# Nanobody replacements at a helical surface of fructose-1,6-bisphosphatase

The target was fructose-1,6-bisphosphatase, an enzyme of gluconeogenesis, and the chain used may represent one domain of it.

Target sequence: MYGSSCNLVITLGNNNVNGFTLNPSLGEFILTHPNIRTPEHGDTYSINEGKYTKWDEATKAYIDFLKLHQEGGKTYASRYIGSMVADVHRTLMSGGIFAYPVDSENTNGKLRTLYESFPMAFLCEQAGGKATTGAKRVLDIVPRSIHDRCPIFLGSKENVETVEEFFEIYSNNLTSAFR

Starting nanobody: EVQLVESGGGLVQPGGSLRLSCAASGFKLKRYYAIHWVRRAPGKGEELVARINTNDGTTYYADSVKGRFTISADISKNTAYLQMNSLRVEDTAVYYCAKSFEFFIGYPGTLLFTHWGQGTLVTVSS

Backbone model:
């Protein structure tokens, strides 16, 4: 059984992200993870699946893809701690995808654009990952209010680009020229 | 920008052979994707001719072309091929290369293509 740890992840820009761990004996944060780079691809995903039936079709299809797709005999693994910062931290370090989509009860998403989504998106991008709403880069959003909300899919560049392709298919109805 | 460009079409006699190429740009064939050859004869609907899952190499062929056509992919050249042997007049069509996520091949109710090429004409005639 592991005890709690306290981690601090900081970026000042320049594509440099560093992780620090609190040393309780010293009472100070020690640099433990210099120059964090999110892997370009990861085999884990994090989402509260309790809202599955309330998601849009692109989100449903993408999550179904992660559950059913096998690559070299491996399947994607669900990792869900239930603490947003903990699930994002793992995604930043190990790669994969963290998702907090819209649902029928939260049609603009639940996370606050300015003080939840933007900080996470910035950290992720500085570490070499990406962050999207599905259709739009999170950091390209122009918020109109501190109260604005948006959905987010963040993590490994390749995983997030796949999310973007799923949303493009469903959003533009580009399913087939022959259908 | 994702693009698929077909080439290798032309006029050929019955019993002859052609090799079609589908050059991909803006994405890599490996992983997640399947490449399809779809044909449309004049005045007719589309027919899925062949498919290759570029991840594991699994193939599919329409019954009308089994034993005569072979689909392949060269990952290093980012190109898929359709080798067409023992061609028949009824093989005359515009042949399109199409990309999908491999996932959608078995996903209920839908085979979703993300991108198509412009097509290459194959005419089989005496």
């Amino acid at each position: 059984m592991y005890g709690s740890s306290c981690n601090l992840v900081i970026t000042l820009g320049n594509n440099n992200v560093n992780g620090f761990t609190l040393n309780p004996s010293l009472g100070e944060f020690i640099l433990t993870h210099p120059n964090i780079r999110t892997p370009e691809h990861g085999d884990t995903y994090s989402i509260n699946e309790g809202k599955y039936t309330k998601w849009d079709e692109a989100t449903k299809a993408y999550i179904d893809f992660l559950k059913l797709h096998q690559e070299g005999g491996k399947t994607y693994a669900s990792r869900y701690i239930g603490s947003m910062v903990a699930d994002v931290h793992r995604t930043l370090m190990s790669g994969g995808i963290f998702a907090y989509p819209v649902d029928s009860e939260n049609t603009n998403g639940k996370l606050r654009t300015l003080y939840e989504s933007f900080p996470m998106a910035f950290l992720c991008e500085q570490a070499g990952g990406k962050a999207t709403t599905g259709a739009k880069r999170v950091l390209d959003i122009v918020p109109r209010s501190i109260h604005d909300r948006c959905p987010i899919f963040l993590g490994s560049k390749e995983n997030v680009e796949t999310v973007e392709e799923f949303f493009e298919i469903y959003s533009n109805n580009l399913t087939s020229a022959f259908r | 920008e994702v693009q698929l460009v077909e080439s290798g079409g032309g006029l050929v006699q019955p019993g002859g052979s052609l090799r079609l190429s589908c050059a991909a740009s803006g994405f890599k064939l490996k992983r997640y994707y399947a490449i399809h050859w779809v044909r449309r004869a004049p005045g007719k609907g589309e027919e899925l001719v062949a498919r290759i899952n570029t991840n594991d190499g699994t193939t599919y062929y329409a019954d009308s072309v089994k034993g005569r056509f072979t689909i392949s992919a060269d990952i290093s050249k980012n190109t898929a091929y359709l080798q067409m042997n023992s061609l028949r007049v009824e093989d005359t069509a515009v042949y399109y290369c199409a990309k999908s996520f491999e996932f959608f091949i078995g996903y209920p109710g839908t085979l979703l293509f993300t991108h198509w090429g412009q097509g290459t004409l194959v005419t089989v005639s005496s």

The site lay mainly on two helical stretches of the target, around A61 to L68 and E158 to Y170, and their neighbouring loops. It mixed hydrophobic side chains with acidic ones. Numbering is sequential along each chain and follows no antibody scheme.

All structures here were computer models, and all binding outcomes were predicted from them rather than measured.

## Round 1: F101→A

The takeaway for F101→A was that predicted binding deteriorated relative to the start. In the binder's CDR3 loop, F101 had rested against target T162, E165, F166 and I169. The alanine variant could not be placed reliably, plausibly because a methyl group cannot cover that patch.

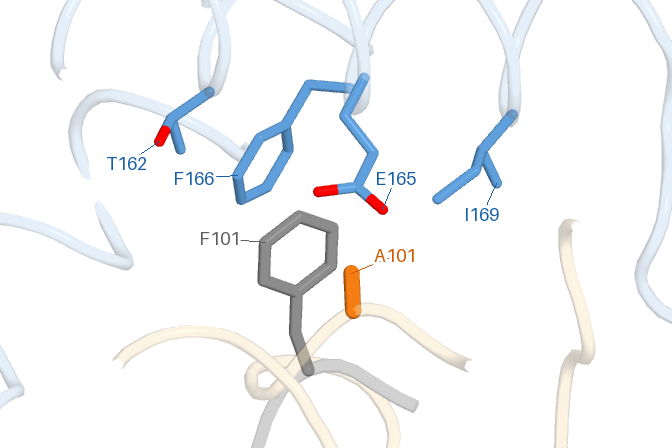
F101→A beside target T162, E165, F166 and I169, with the old side chain gray, the new one orange and target residues blue. In every panel, a dashed line is a polar contact in that particular model; the text follows the consensus of the predictions, so the two can differ.

## Round 2: F103→G

Computed affinity following F103→G turned out lower than that of the start. This CDR3 ring had lain against target D64, F65, L68 and F166, and without it no dependable pose emerged. Glycine removes the side chain and loosens the backbone, and either could have mattered.

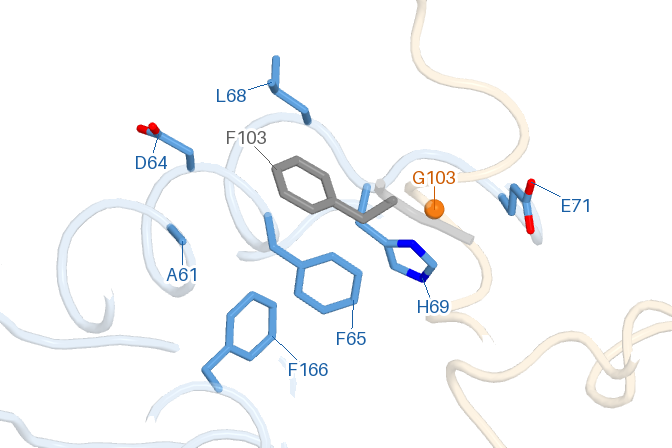
F103→G near target D64, F65, L68 and F166.

## Round 3: F104→Y

Set against the start, still the best design so far, the F104→Y variant was predicted to bind less well. F104 in CDR3 had touched target F166, whereas the variant's placement was uncertain. Tyrosine's added hydroxyl may have suited these nonpolar surroundings poorly.

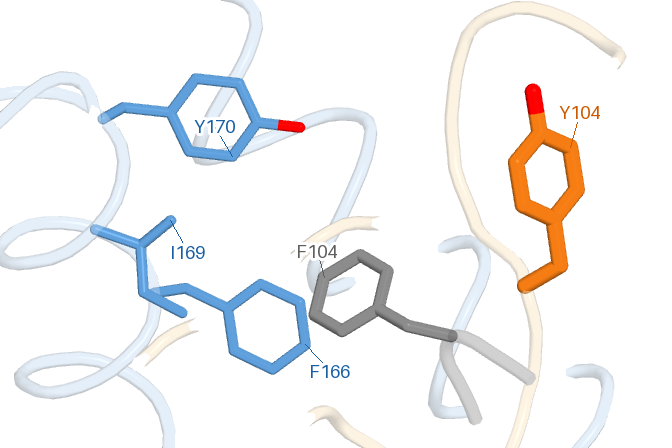
F104→Y beside target F166, I169 and Y170.

## Round 4: T114→M

For T114→M, the takeaway was that modelled binding improved. Threonine at this CDR3 position had contacted target I169, while the longer, less polar methionine only grazed target L174. Elsewhere, binder K30 gained a salt bridge to target E158. These contacts did not clearly explain the gain. M114 was carried forward.

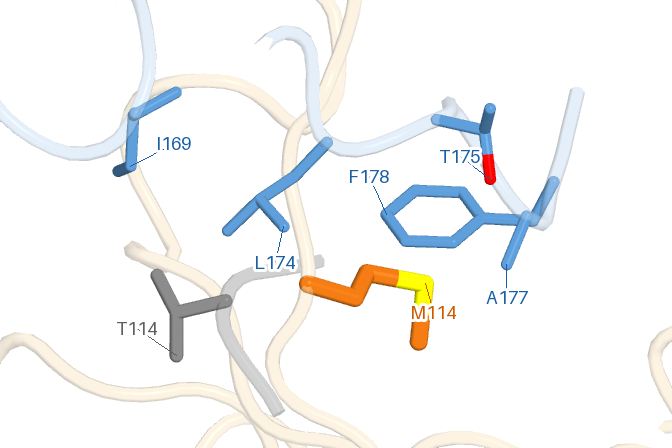
T114→M near target I169, L174, T175 and F178.

## Round 5: Y107→F

Predicted affinity after Y107→F came out far lower than that of the best design so far. Y107 in CDR3 had both leaned on and hydrogen-bonded to target D64. The variant had no trustworthy pose. Since phenylalanine lacks only the hydroxyl, that hydrogen bond was probably important.

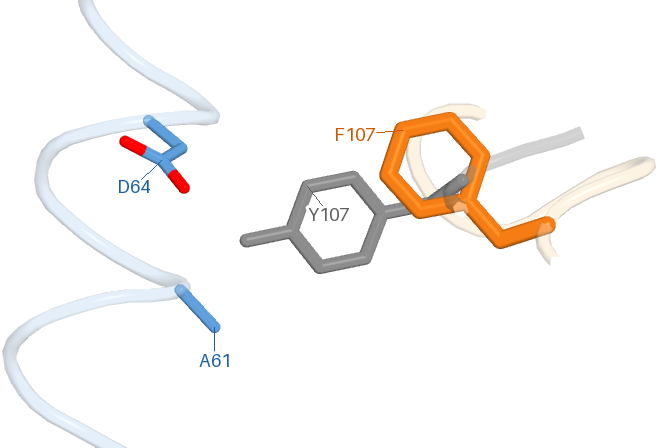
Y107→F near target A61 and D64, with the variant laid onto the earlier design's pose.

## Round 6: N55→T

The N55→T variant was about level with the best design so far in computed binding. N55 in CDR2 had hydrogen-bonded to the backbone of target Q70, while threonine made no lasting contact. The bridge from binder K30 to target E158 also disappeared, suggesting that neither interaction contributed much. N55 stayed.

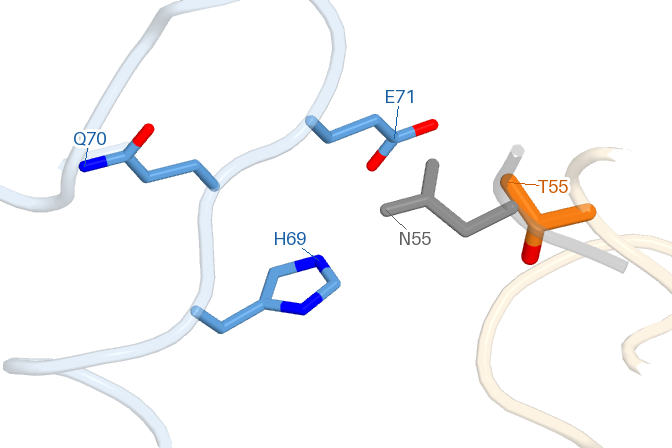
N55→T beside target H69, Q70 and E71.

## Round 7: F113→Y

The takeaway for F113→Y was a sharp deterioration in predicted binding. F113 in CDR3 had only brushed target L174 and T175, yet the variant could not be positioned with confidence. Such light contacts did not account for so large a loss, and F113 was retained.

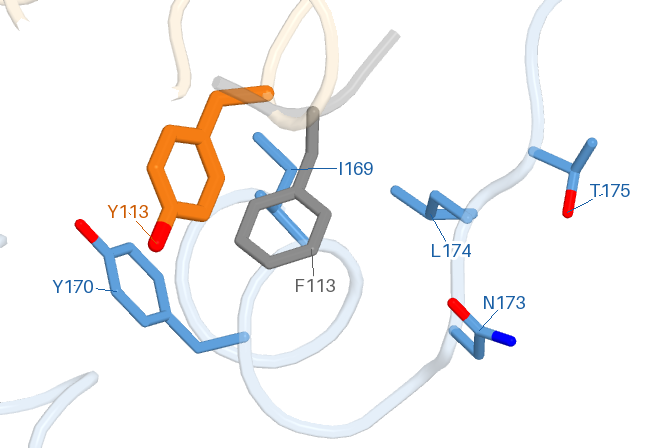
F113→Y near target I169, Y170, L174 and T175.

## Round 8: F104→L

Modelled affinity following F104→L turned out higher than that of the best design so far. The ring had by now contacted target F166 and Y170, and leucine kept only F166. Binder T110 gained a hydrogen bond to target Y170, while binder F103 lost contact with target F166.

Taken with the tyrosine result, this suggested that a smaller, still nonpolar side chain let CDR3 settle more favorably. L104 was carried forward with M114.

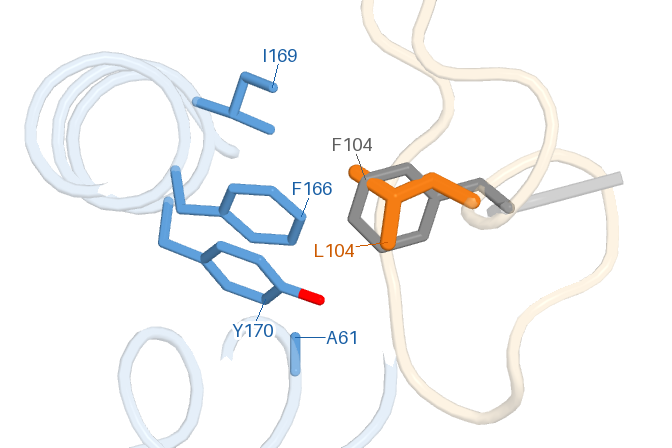
F104→L near target A61, F166, I169 and Y170.

## Round 9: Y107→F

Set against the best design so far, now carrying L104, the Y107→F variant was far inferior in predicted binding. Tyrosine had touched target A61 and D64 and hydrogen-bonded to the latter. Phenylalanine again gave no reliable pose, strengthening the inference that the hydroxyl mattered.

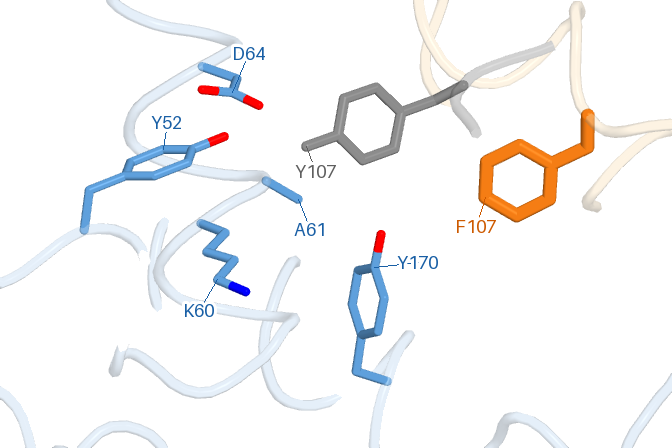
Y107→F near target K60, A61, D64 and Y170, with the variant laid onto the earlier design's pose.

## Round 10: F101→L

For F101→L, the takeaway was that computed binding deteriorated greatly. F101 had still spanned target T162, E165, F166 and I169, and the leucine variant's placement was unresolved. With both alanine and leucine faring worse, this patch appeared to need a broad, flat ring as well as nonpolar character.

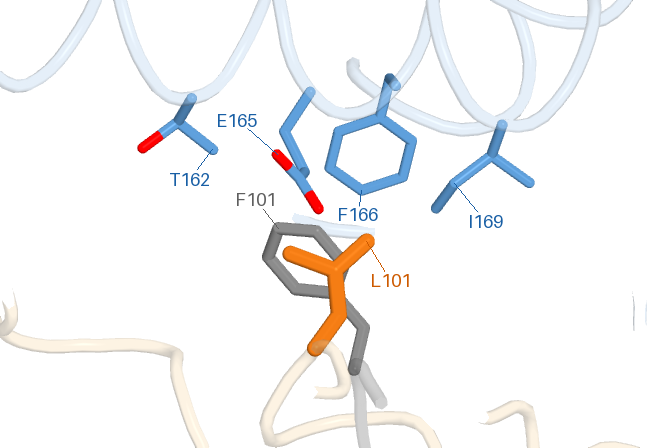
F101→L beside target T162, E165, F166 and I169.

## Round 11: Y33→W

Expected affinity after Y33→W was much lower. Y33 in CDR1 had lain against target E165 and hydrogen-bonded to it, whereas tryptophan yielded no convincing complex. The bulkier indole probably could not reproduce the position of tyrosine's hydroxyl.

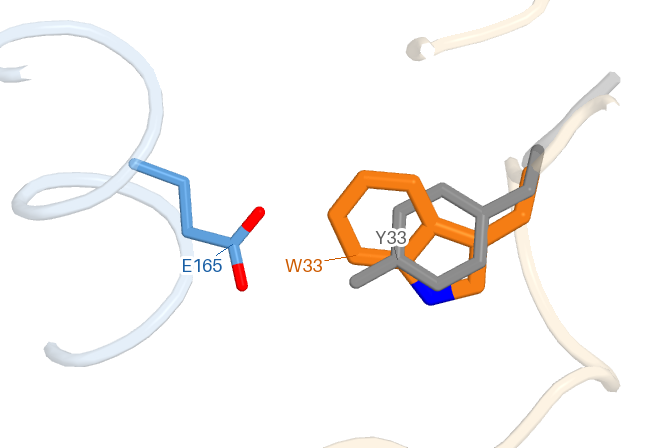
Y33→W beside target E165.

## Round 12: R31→L

Compared with the best design so far, the R31→L variant showed inferior modelled binding. Both side chains at this CDR1 position rested on target E71, so the contacts did not explain the loss. Removing a positive charge near acidic residues was a possible cause, since R31 had formed salt bridges with target E71 and E158 in the starting design.

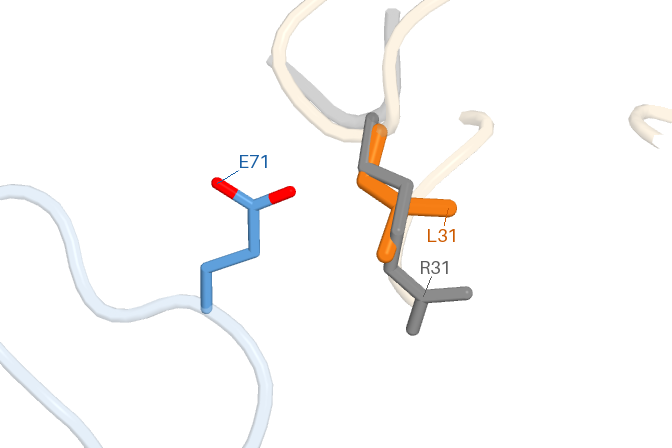
R31→L beside target E71.

## Round 13: F103→H

The takeaway for F103→H was that predicted binding fell steeply. F103 had nestled against target D64, F65 and L68, and the histidine variant had no dependable pose. Together with the glycine result, this suggested a need for nonpolar bulk that a smaller, polar ring could not supply.

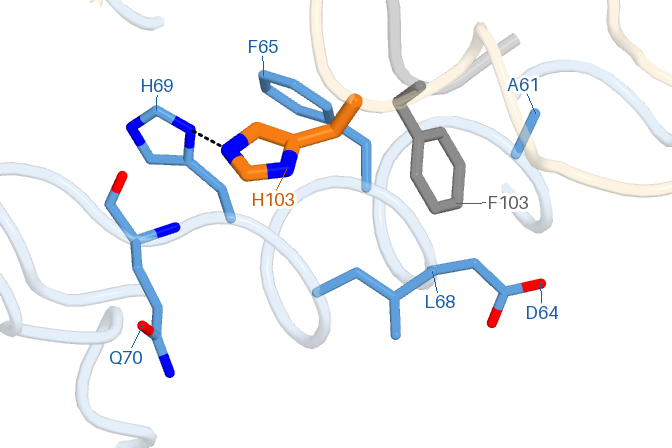
F103→H near target D64, F65, L68 and H69.

## Round 14: I105→P

Computed affinity following I105→P turned out higher. I105 in CDR3 had made no persistent target contact. In a shifted pose, proline sat against target A61, D64 and F65, and its backbone hydrogen-bonded to target Y170.

Binder R31 gained contact with target H41 and a salt bridge to target E158, and binder Y32 exchanged a hydrogen bond to target T162 for one to H41. Binder F103 and L104 lost their contacts with target D64 and F166, respectively. Proline restricts the backbone and may have favored a better-fitting loop shape. P105 was carried forward.

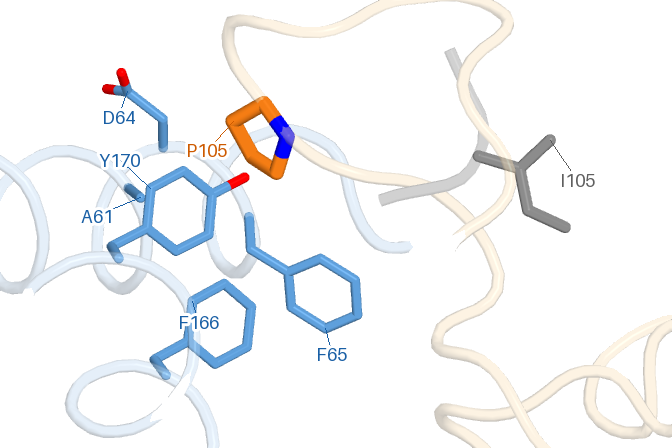
I105→P near target A61, D64, F65 and Y170, with the old binder laid onto the new pose.

## Round 15: Y33→R

Set against the best design so far, the Y33→R variant was predicted to bind far less well. Tyrosine's packing and hydrogen bond at target E165 gave way to a salt bridge there and a hydrogen bond to target T162.

Nearby, binder R31 lost its packing against target E71 and gained a hydrogen bond to target H41, while binder Y32 went from hydrogen-bonding with H41 to resting against it. Binder N55 switched its hydrogen bond from target Q70 to H69. As with tryptophan, losing tyrosine's particular fit may have been costly, even with a complementary charge on offer.

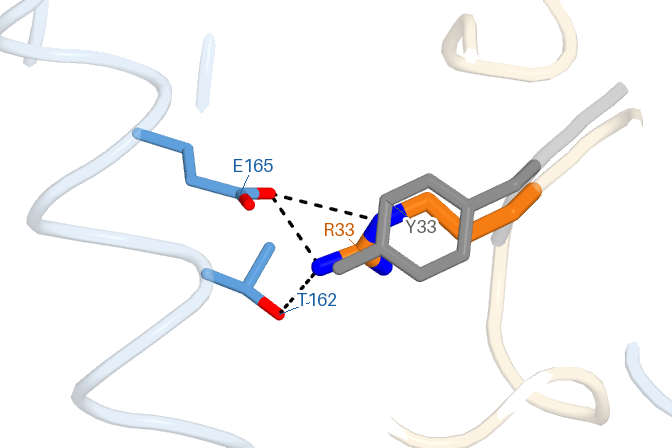
Y33→R beside target T162 and E165.

## What the target wanted from a binder

The best design overall carried F104→L + I105→P + T114→M. It was predicted to bind far better than the start, and its interface was modelled with confidence.

Final nanobody: EVQLVESGGGLVQPGGSLRLSCAASGFKLKRYYAIHWVRRAPGKGEELVARINTNDGTTYYADSVKGRFTISADISKNTAYLQMNSLRVEDTAVYYCAKSFEFLPGYPGTLLFMHWGQGTLVTVSS

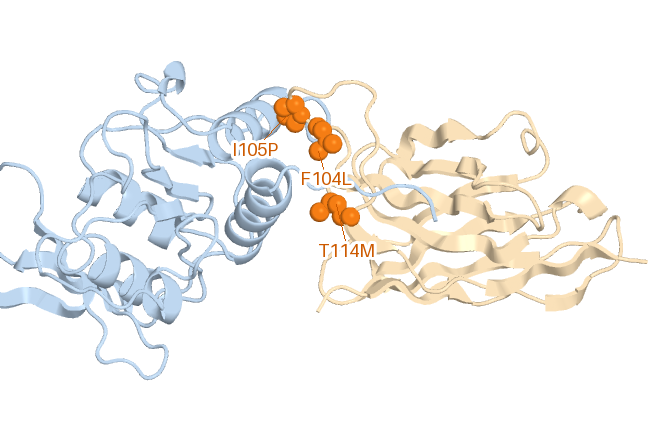
The whole final complex, with the target pale blue, the binder pale orange and the side chains that differ from the start as orange spheres.

The predictions favored a nonpolar CDR3 core, with binder F101 spread over target F65, T162, E165, F166 and I169, and binder F103 against target F65 and L68. Around it they preferred leucine at 104, proline at 105 and methionine at 114, which ended up against target E165 and I169.

They also favored polar partners for the target's acids. Binder Y33 hydrogen-bonded to target E165, binder R31 bridged target E71 and E158, and binder Y107 hydrogen-bonded to target D64 in earlier models and E57 in the final one. Binder position 55 tolerated threonine.

The models argued against shrinking binder F101, making F103 small or polar, putting tyrosine at 104 or 113, removing the hydroxyl of Y107, trading R31 for leucine, and replacing Y33 with tryptophan or arginine.